User: The target is YbeY, an endoribonuclease from Clostridia, possibly just one domain of it, and the binder is a 63-residue minibinder.

Target sequence: MIEISMETVAPGGLDVEGAIGRAGQFALEQEGQGDAWLSVQVVDDEAIRVLNRDFRALDRPTDVLSFPMEEGAQIAAIPDGFLGDIVISLDKALAQAMEYGHSPVRELSFLTVHGVLHLLGYDHMEPGEAAQMYSRQEEILEKMGVLR

Starting binder sequence: SRLLRIFLKLFLSFIHFFRRRGIPFYLEDDDILFVDPSQVSPRVRRDANIIYRRFREELRRMQ

Backbone model:
């Protein structure tokens, strides 16, 4: 279950909540965690800059942050099923979609899957782990059929 | 305020998690104090305290 809070205004004609909800639930199911739940907050660059500064000591906007409730490989055995929180910058998602030449829906899906894998214990701090995480993200997005 | 809502929601996520897990704690001015800190990983304790402090700061800005 994906609980979504909009803390910024979406462009007309873009179903941000739908894109995030579908991508998040699909990623959970692909990882064998279909009964888990998590929350996503959709914010602007200024808000996520504050979070990035406080939690990463980097005073600049970023695209996604995650706040897991458990660490390491034991996440699959979480008794209450709550994985944690994801925070996504809509500003960054839209800018990155334009820069990469793909739809806002595709970019939102990518960032959501990235956040979910982080909550599930994937890490990208080391090259081998980064390659595994990136490969899994691409595999999930391909299976979703999120194109454009 | 937007920041107040954002920090409040993150704070409530941690608090609800501690309550569901039966992890006893106290809320002081700007600190979450755990009766048994070993029940919570150091990262989760640190993140929860950062969020609580920021929530308190945003609340004080609204007077």
């Amino acid at each position: 279950m994906i609980e979504i809070s909009m803390e910024t205004v979406a462009p007309g004609g873009l179903d941000v909540e739908g894109a995030i909800g579908r991508a998040g639930q699909f990623a959970l199911e692909q990882e064998g965690q279909g009964d888990a739940w998590l929350s996503v907050q959709v914010v602007d660059d200024e808000a996520i800059r504050v979070l990035n500064r406080d939690f990463r000591a980097l005073d600049r906007p970023t695209d996604v942050l995650s706040f897991p409730m458990e660490e390491g490989a034991q996440i699959a055995a979480i008794p209450d099923g709550f994985l944690g929180d994801i925070v996504i910058s809509l500003d960054k998602a839209l800018a990155q979609a334009m820069e990469y030449g793909h739809s806002p829906v595709r970019e939102l899906s990518f960032l959501t899957v990235h956040g979910v894998l982080h909550l599930l214990g994937y890490d990208h701090m080391e090259p081998g782990e980064a390659a595994q995480m990136y490969s899994r993200q691409e595999e999930i997005l391909e299976k979703m059929g999120v194109l454009r | 305020s937007r920041l107040l809502r954002i920090f409040l929601k993150l704070f409530l996520s941690f608090i609800h998690f501690f309550r569901r897990r039966g992890i006893p704690f106290y809320l002081e001015d700007d600190d979450i104090l755990f009766v048994d800190p070993s029940q919570v990983s150091p990262r989760v304790r640190r993140d929860a305290n950062i969020i609580y402090r920021r929530f308190r700061e945003e609340l004080r800005r609204m007077q």

What does the binding site look like?

Model: The structures and the binding changes all come from a computer model assessing predicted interfaces, so nothing here is measured. The target offers hydrophobic residues, including V50, L51, F55, F67, M69 and F82, along with acidic ones such as E3, E7, D44, E70, E71, D80 and D85. The binder's first helix lies across its strands and loops, while the second sits beside target F55 and the stretch from P68 to E71.

User: What happens in the first round, with binder substitution R54K?

Model: R54, in the second helix, forms a salt bridge with target D54 but also lies near the positive R53. The substitution is expected to leave affinity about the same. Lysine keeps both the attraction and the repulsion, which may explain why, although binder F7 loses contact with target V50. The starting design stays.

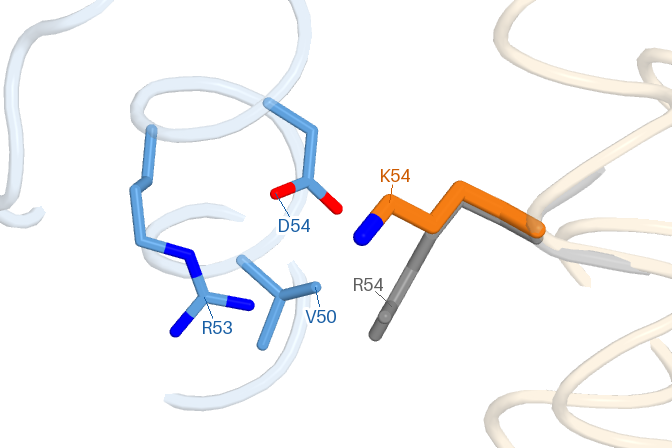
R54K beside target V50, R53 and D54, with the old side chain gray, the new one orange and target residues blue. Only one of the repeated predictions is pictured each time, with dashes for its possible hydrogen bonds; the discussion ignores those that don't recur across predictions.

User: And S41G, in the binder's loop?

Model: S41 only grazes target E71, and no real change in affinity is expected. Glycine grazes it too. Binder R43 and V44 gain backbone hydrogen bonds to E71, while R54 loses some packing with target D54, with no net benefit. Serine is kept.

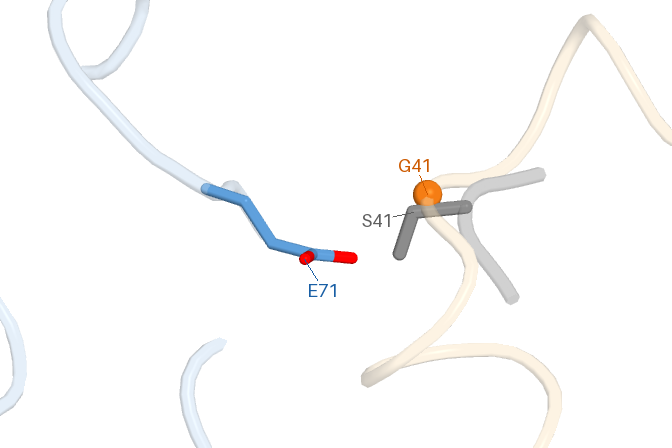
S41G beside target E71.

User: What about S41D at the same spot?

Model: Replacing that lightly engaged serine with aspartate is expected to reduce affinity. The new side chain lies against target E71, bringing negative charges together, and their repulsion is the likely cause. It is dropped.

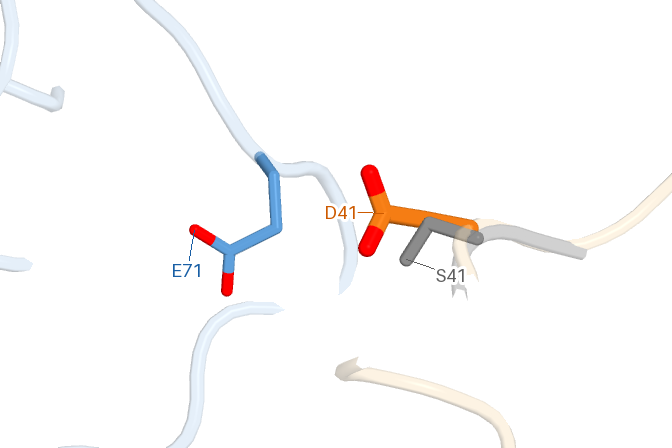
S41D next to target E71.

User: How do F17L and R20W fare together?

Model: Both are in the first helix. F17 rests against target M69 and E70, while R20 lies along W37 and makes a salt bridge with D80. The pair is expected to reduce affinity. L17 reaches only M69, and W20 meets I78 in place of arginine's partners, though binder H16 picks up W37. Losing the salt bridge or the aromatic ring could be responsible, but their effects cannot be separated. Neither is kept.

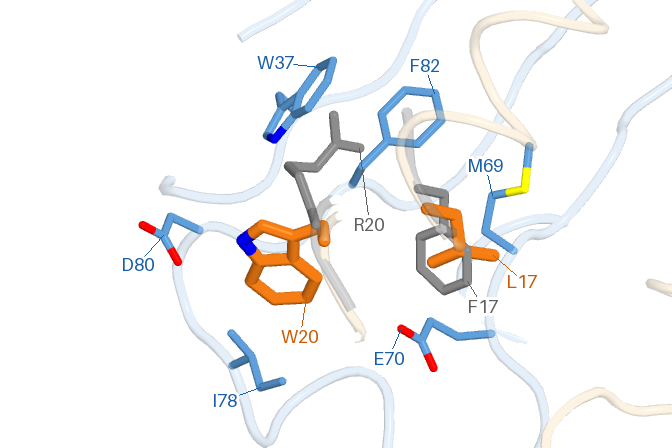
F17L and R20W among target W37, M69, E70, I78, D80 and F82.

User: Back in the loop, what does S41K do?

Model: Again the serine hardly engages target E71, and affinity is expected to hold steady. Lysine leans on E71 without forming a salt bridge, and binder I50 gains contact with target D54. This position seems to penalize a negative charge without rewarding a positive one. Serine stays.

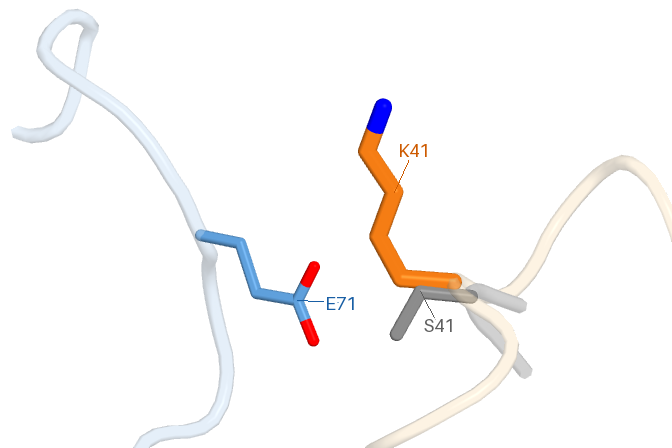
S41K alongside target E71.

User: What follows from L10S?

Model: L10, in the first helix, sits against target F67 and D85. The substitution is expected to reduce affinity sharply. The complex can no longer be modelled with confidence, so serine's contacts are unknown. Leucine probably supplies central hydrophobic packing that a small polar side chain cannot, and it is retained.

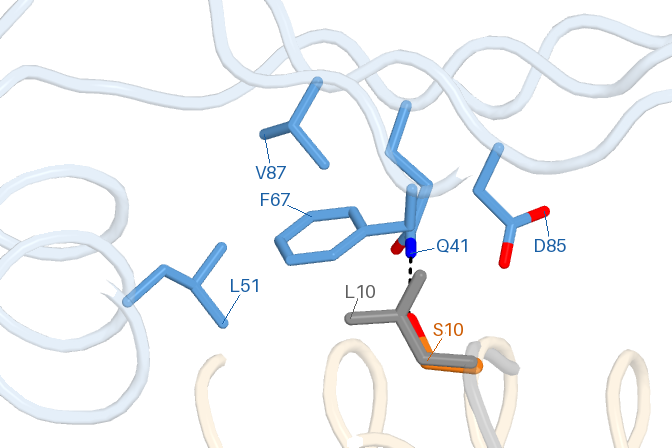
L10S with target Q41, L51, F67, D85 and V87.

User: How about D47Y, in the second helix?

Model: Binder D47 lies against target F55. Tyrosine here is expected to enhance affinity. Its ring contacts both F55 and F67, and an aromatic group plausibly suits these phenylalanines better than a carboxylate, which prefers water. Elsewhere, binder L3 gains target V50 and R54 loses some packing with target D54. This becomes the best design so far.

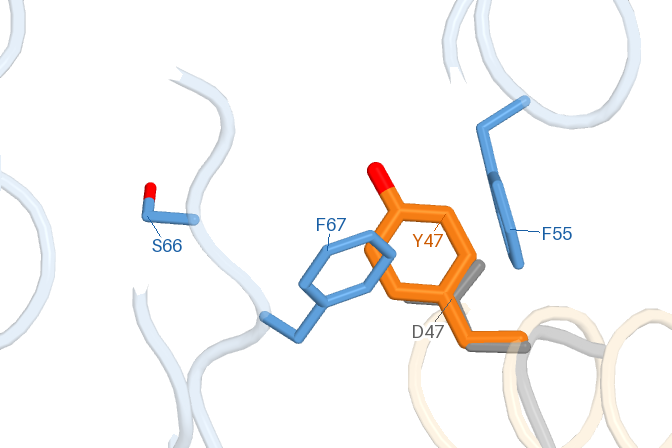
D47Y near target F55, S66 and F67.

User: What if R21F and R43A are added to that?

Model: In this design, R21 forms a salt bridge with target E70 and touches P79, while R43 forms one with E71 and touches P68. A large reduction in affinity is expected. F21 meets only I78, A43 scarcely reaches E71, and binder Y47 loses target F67. Removing charge pairing with this acidic loop is a likely reason, though neither substitution can be blamed individually. Both arginines stay.

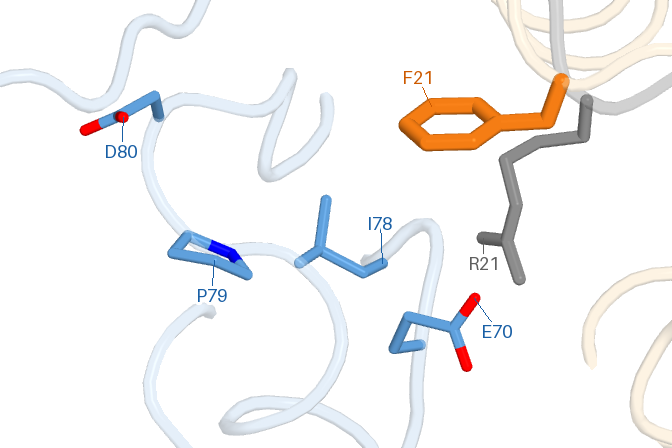
R21F with target E70, I78, P79 and D80.

User: What is the result of R5V?

Model: R5, early in the first helix, makes a salt bridge with target E7. Affinity is expected to be essentially unchanged. Valine just brushes E7 and Q41, but binder K9 now pairs with E7 and may compensate. The substitution is not carried forward.

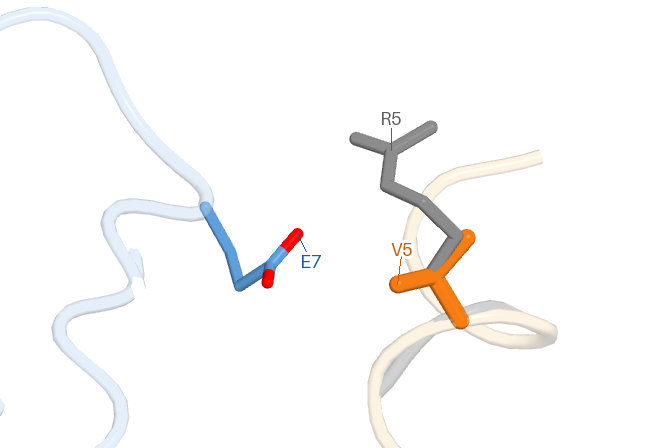
R5V beside target E7.

User: And S13L?

Model: S13, in the middle of the first helix, touches target F82 and hydrogen bonds to D85. Leucine is expected to reduce affinity greatly. It contacts both residues but cannot make that hydrogen bond. Binder I6 also loses its backbone hydrogen bond to target Q41, and K9 loses target S5. The extra bulk may displace the helix while depriving D85 of a polar partner. Serine remains.

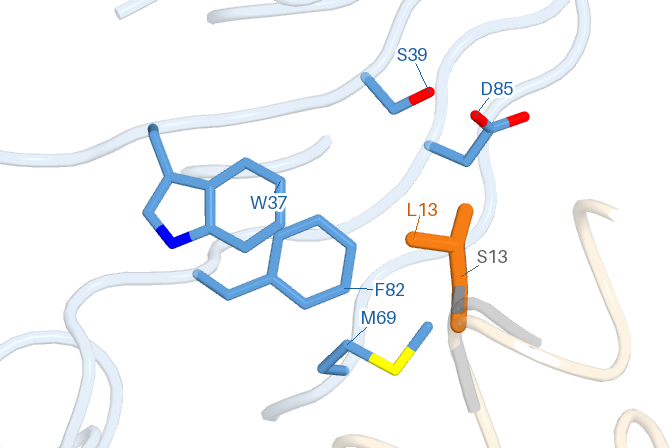
S13L among target W37, S39, M69, F82 and D85.

User: The next round combines H16Y and F17Y. What happens?

Model: H16 has no consistent target contact, and F17 currently touches target M69 and D80. Together, the substitutions are expected to enhance affinity. Y16 lies against W37 and F82 and hydrogen bonds to D80. Y17 contacts M69, E70 and I78 and hydrogen bonds to E70. Binder K9 gains a salt bridge with D85, though K9, S41 and V44 each give up some packing.

Tyrosine plausibly suits this mixed surface by offering a ring to hydrophobic residues and a hydroxyl to acidic ones. The credit belongs to the pair, which joins D47Y in the best design so far.

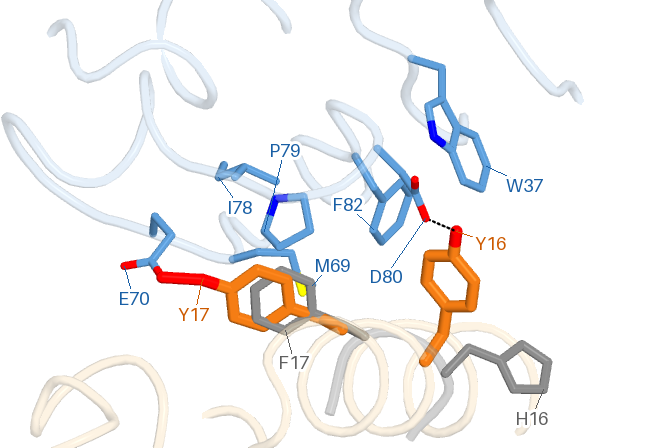
H16Y and F17Y with target W37, M69, E70, I78, P79, D80 and F82.

User: What does F14M do?

Model: F14, in the first helix, rests on target M69. Little change in affinity is expected. Methionine preserves that contact, suggesting a ring is not essential. Binder I6, F7 and R54 gain packing with target L51, F55 and D54 respectively, without a clear payoff. Phenylalanine is kept.

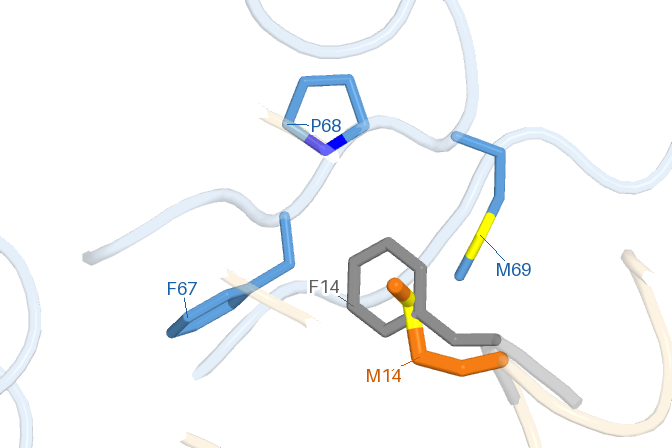
F14M near target F67, P68 and M69.

User: What about I51A?

Model: Binder I51, in the second helix, now contacts target F55 and F67. Alanine is expected to enhance affinity. It only skims F55, but the first helix makes new contacts: I6 with target L51, and F7 and L10 with F55. The smaller side chain may let that helix settle more closely, although the I6 and F7 contacts also appear with F14M, where they bring no gain. I51A enters the best design so far.

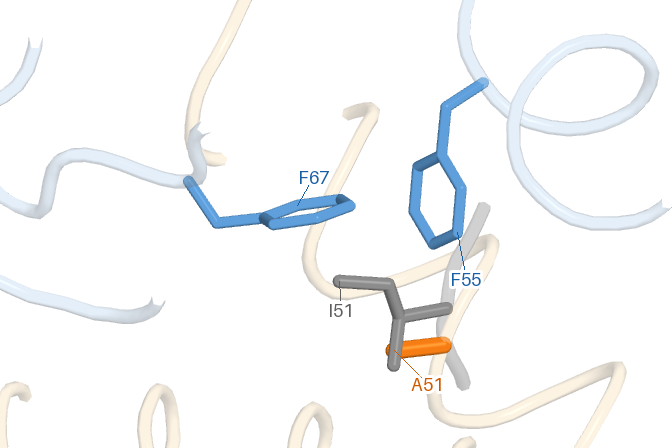
I51A beside target F55 and F67.

User: How do R43Y and A51F fare on that background?

Model: R43 has its salt bridge with target E71, and A51 is in faint contact with F55. This pair is expected to reduce affinity substantially. Y43 lies along P68, E70 and E71 and hydrogen bonds to the P68 backbone, but the salt bridge is gone. F51 reaches F67, while the contacts that I6, F7 and L10 gained with I51A disappear. Crowding at position 51 and the lost charge are both plausible causes, and this round cannot distinguish them. Both substitutions are discarded.

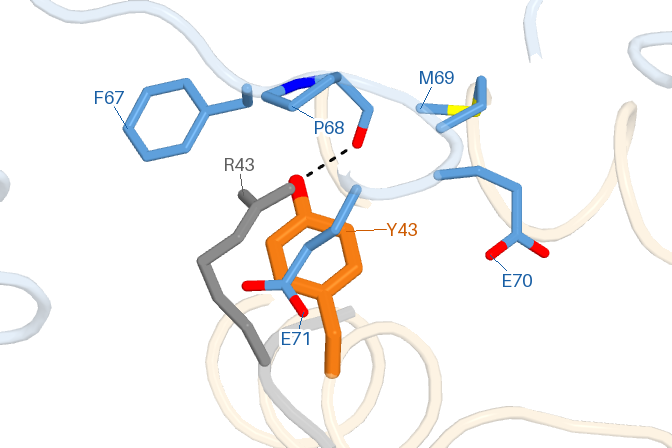
R43Y with target F67, P68, M69, E70 and E71.

User: And R2K?

Model: R2, at the start of the first helix, forms a salt bridge with target D44. Affinity is expected to stay level. Lysine makes the same bridge, so either positive side chain seems adequate. Arginine stays.

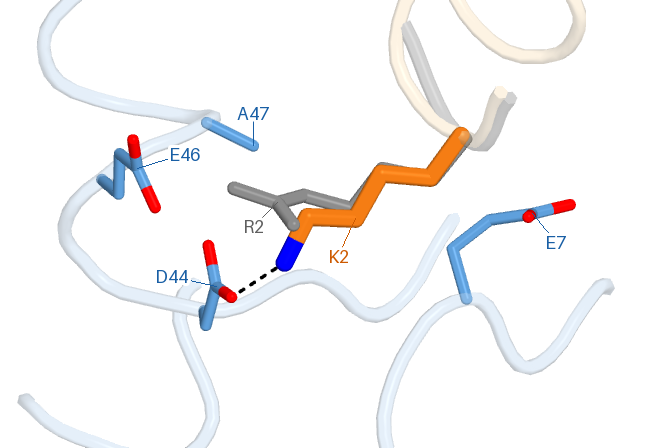
R2K near target E7, D44, E46 and A47.

User: What comes of Y17P?

Model: Y17 lies against target M69 and E70, with a hydrogen bond to E70. Proline is expected to reduce affinity. It keeps only M69, and binder S41 loses a hydrogen bond it has by now formed with E71. New contacts from F14 to target F55 and F67, and from R20 to P79, do not make up for it. The lost ring and hydroxyl probably matter, and proline may also distort the helix. Tyrosine is retained.

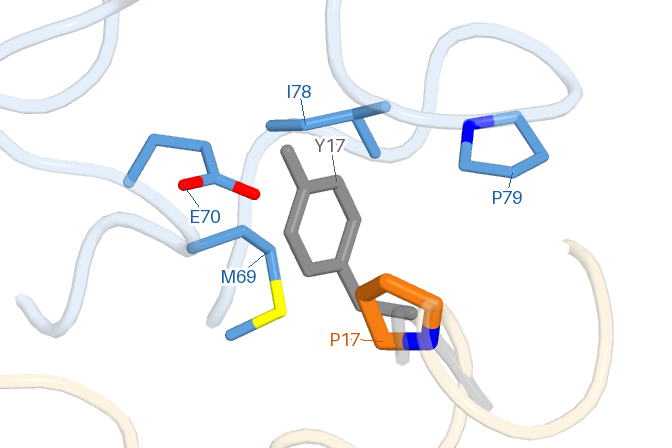
Y17P with target M69, E70, I78 and P79.

User: What happens with R5N?

Model: R5 lies along target E7 and forms its salt bridge there. No appreciable shift in affinity is expected. Asparagine, like valine, makes only glancing contact with E7 and Q41, so this bridge appears dispensable. The design stays as it is.

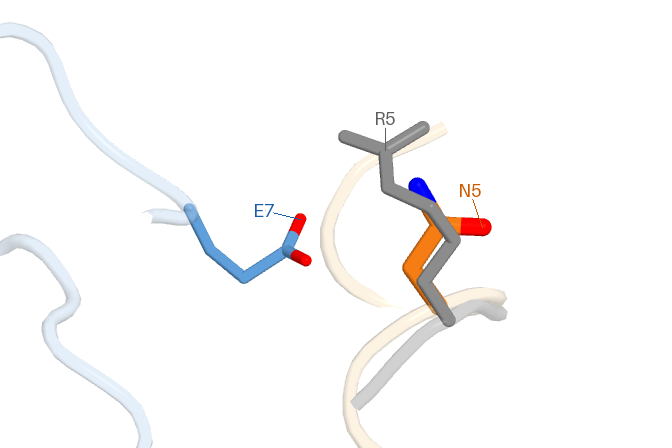
R5N next to target E7.

User: And F14Y?

Model: F14 still rests on target M69, and affinity is expected to remain similar. Tyrosine keeps that contact, but its hydroxyl finds no hydrogen bond to the target, which may be why it adds nothing. Binder S41 loses its hydrogen bond to E71. The substitution is not adopted.

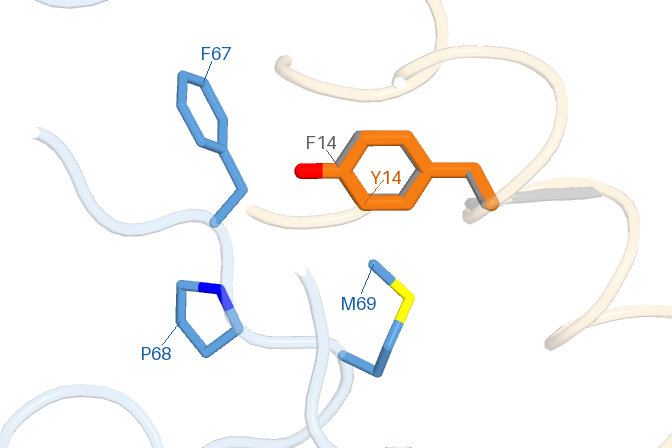
F14Y beside target F67, P68 and M69.

User: Which design is best overall?

Model: The one carrying H16Y, F17Y, D47Y and I51A. It is expected to enhance affinity greatly over the start, and its interface is predicted with confidence.

Final binder sequence: SRLLRIFLKLFLSFIYYFRRRGIPFYLEDDDILFVDPSQVSPRVRRYANIAYRRFREELRRMQ

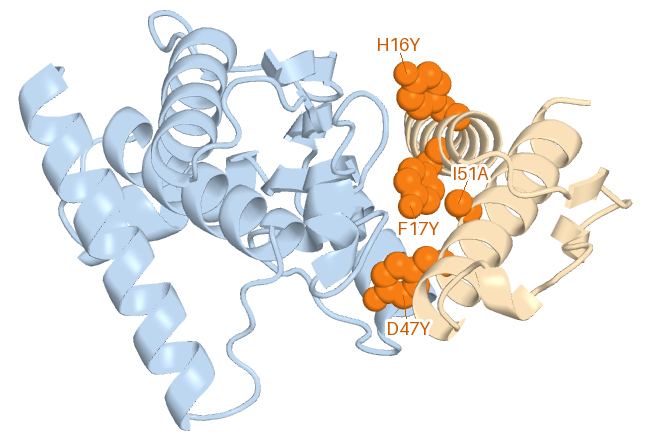
The whole final complex, with the target pale blue, the binder pale orange and the side chains that differ from the start as orange spheres.

User: So what does this target want from a binder?

Model: The predictions favor hydrophobic coverage of target L51, F55 and F67, supplied by binder I6, F7, L10 and an aromatic residue at 47, with a small side chain at 51 apparently leaving them room. Position 13 does better with a small hydrogen-bonding partner for target D85 than with leucine. Tyrosines at 16 and 17 are favored as a pair, covering target W37, F82 and M69 while bonding to D80 and E70.

They also favor keeping arginines at 20, 21 and 43 opposite target D80, E70 and E71, though these are only ever replaced alongside another residue. There is more freedom elsewhere: positions 2 and 54 accept lysine, 5 tolerates losing its charge, and 14 takes phenylalanine, methionine or tyrosine. The predictions argue against a small polar residue at 10, hydrophobic bulk at 13, proline at 17, a negative charge at 41 and, less certainly, a large side chain at 51.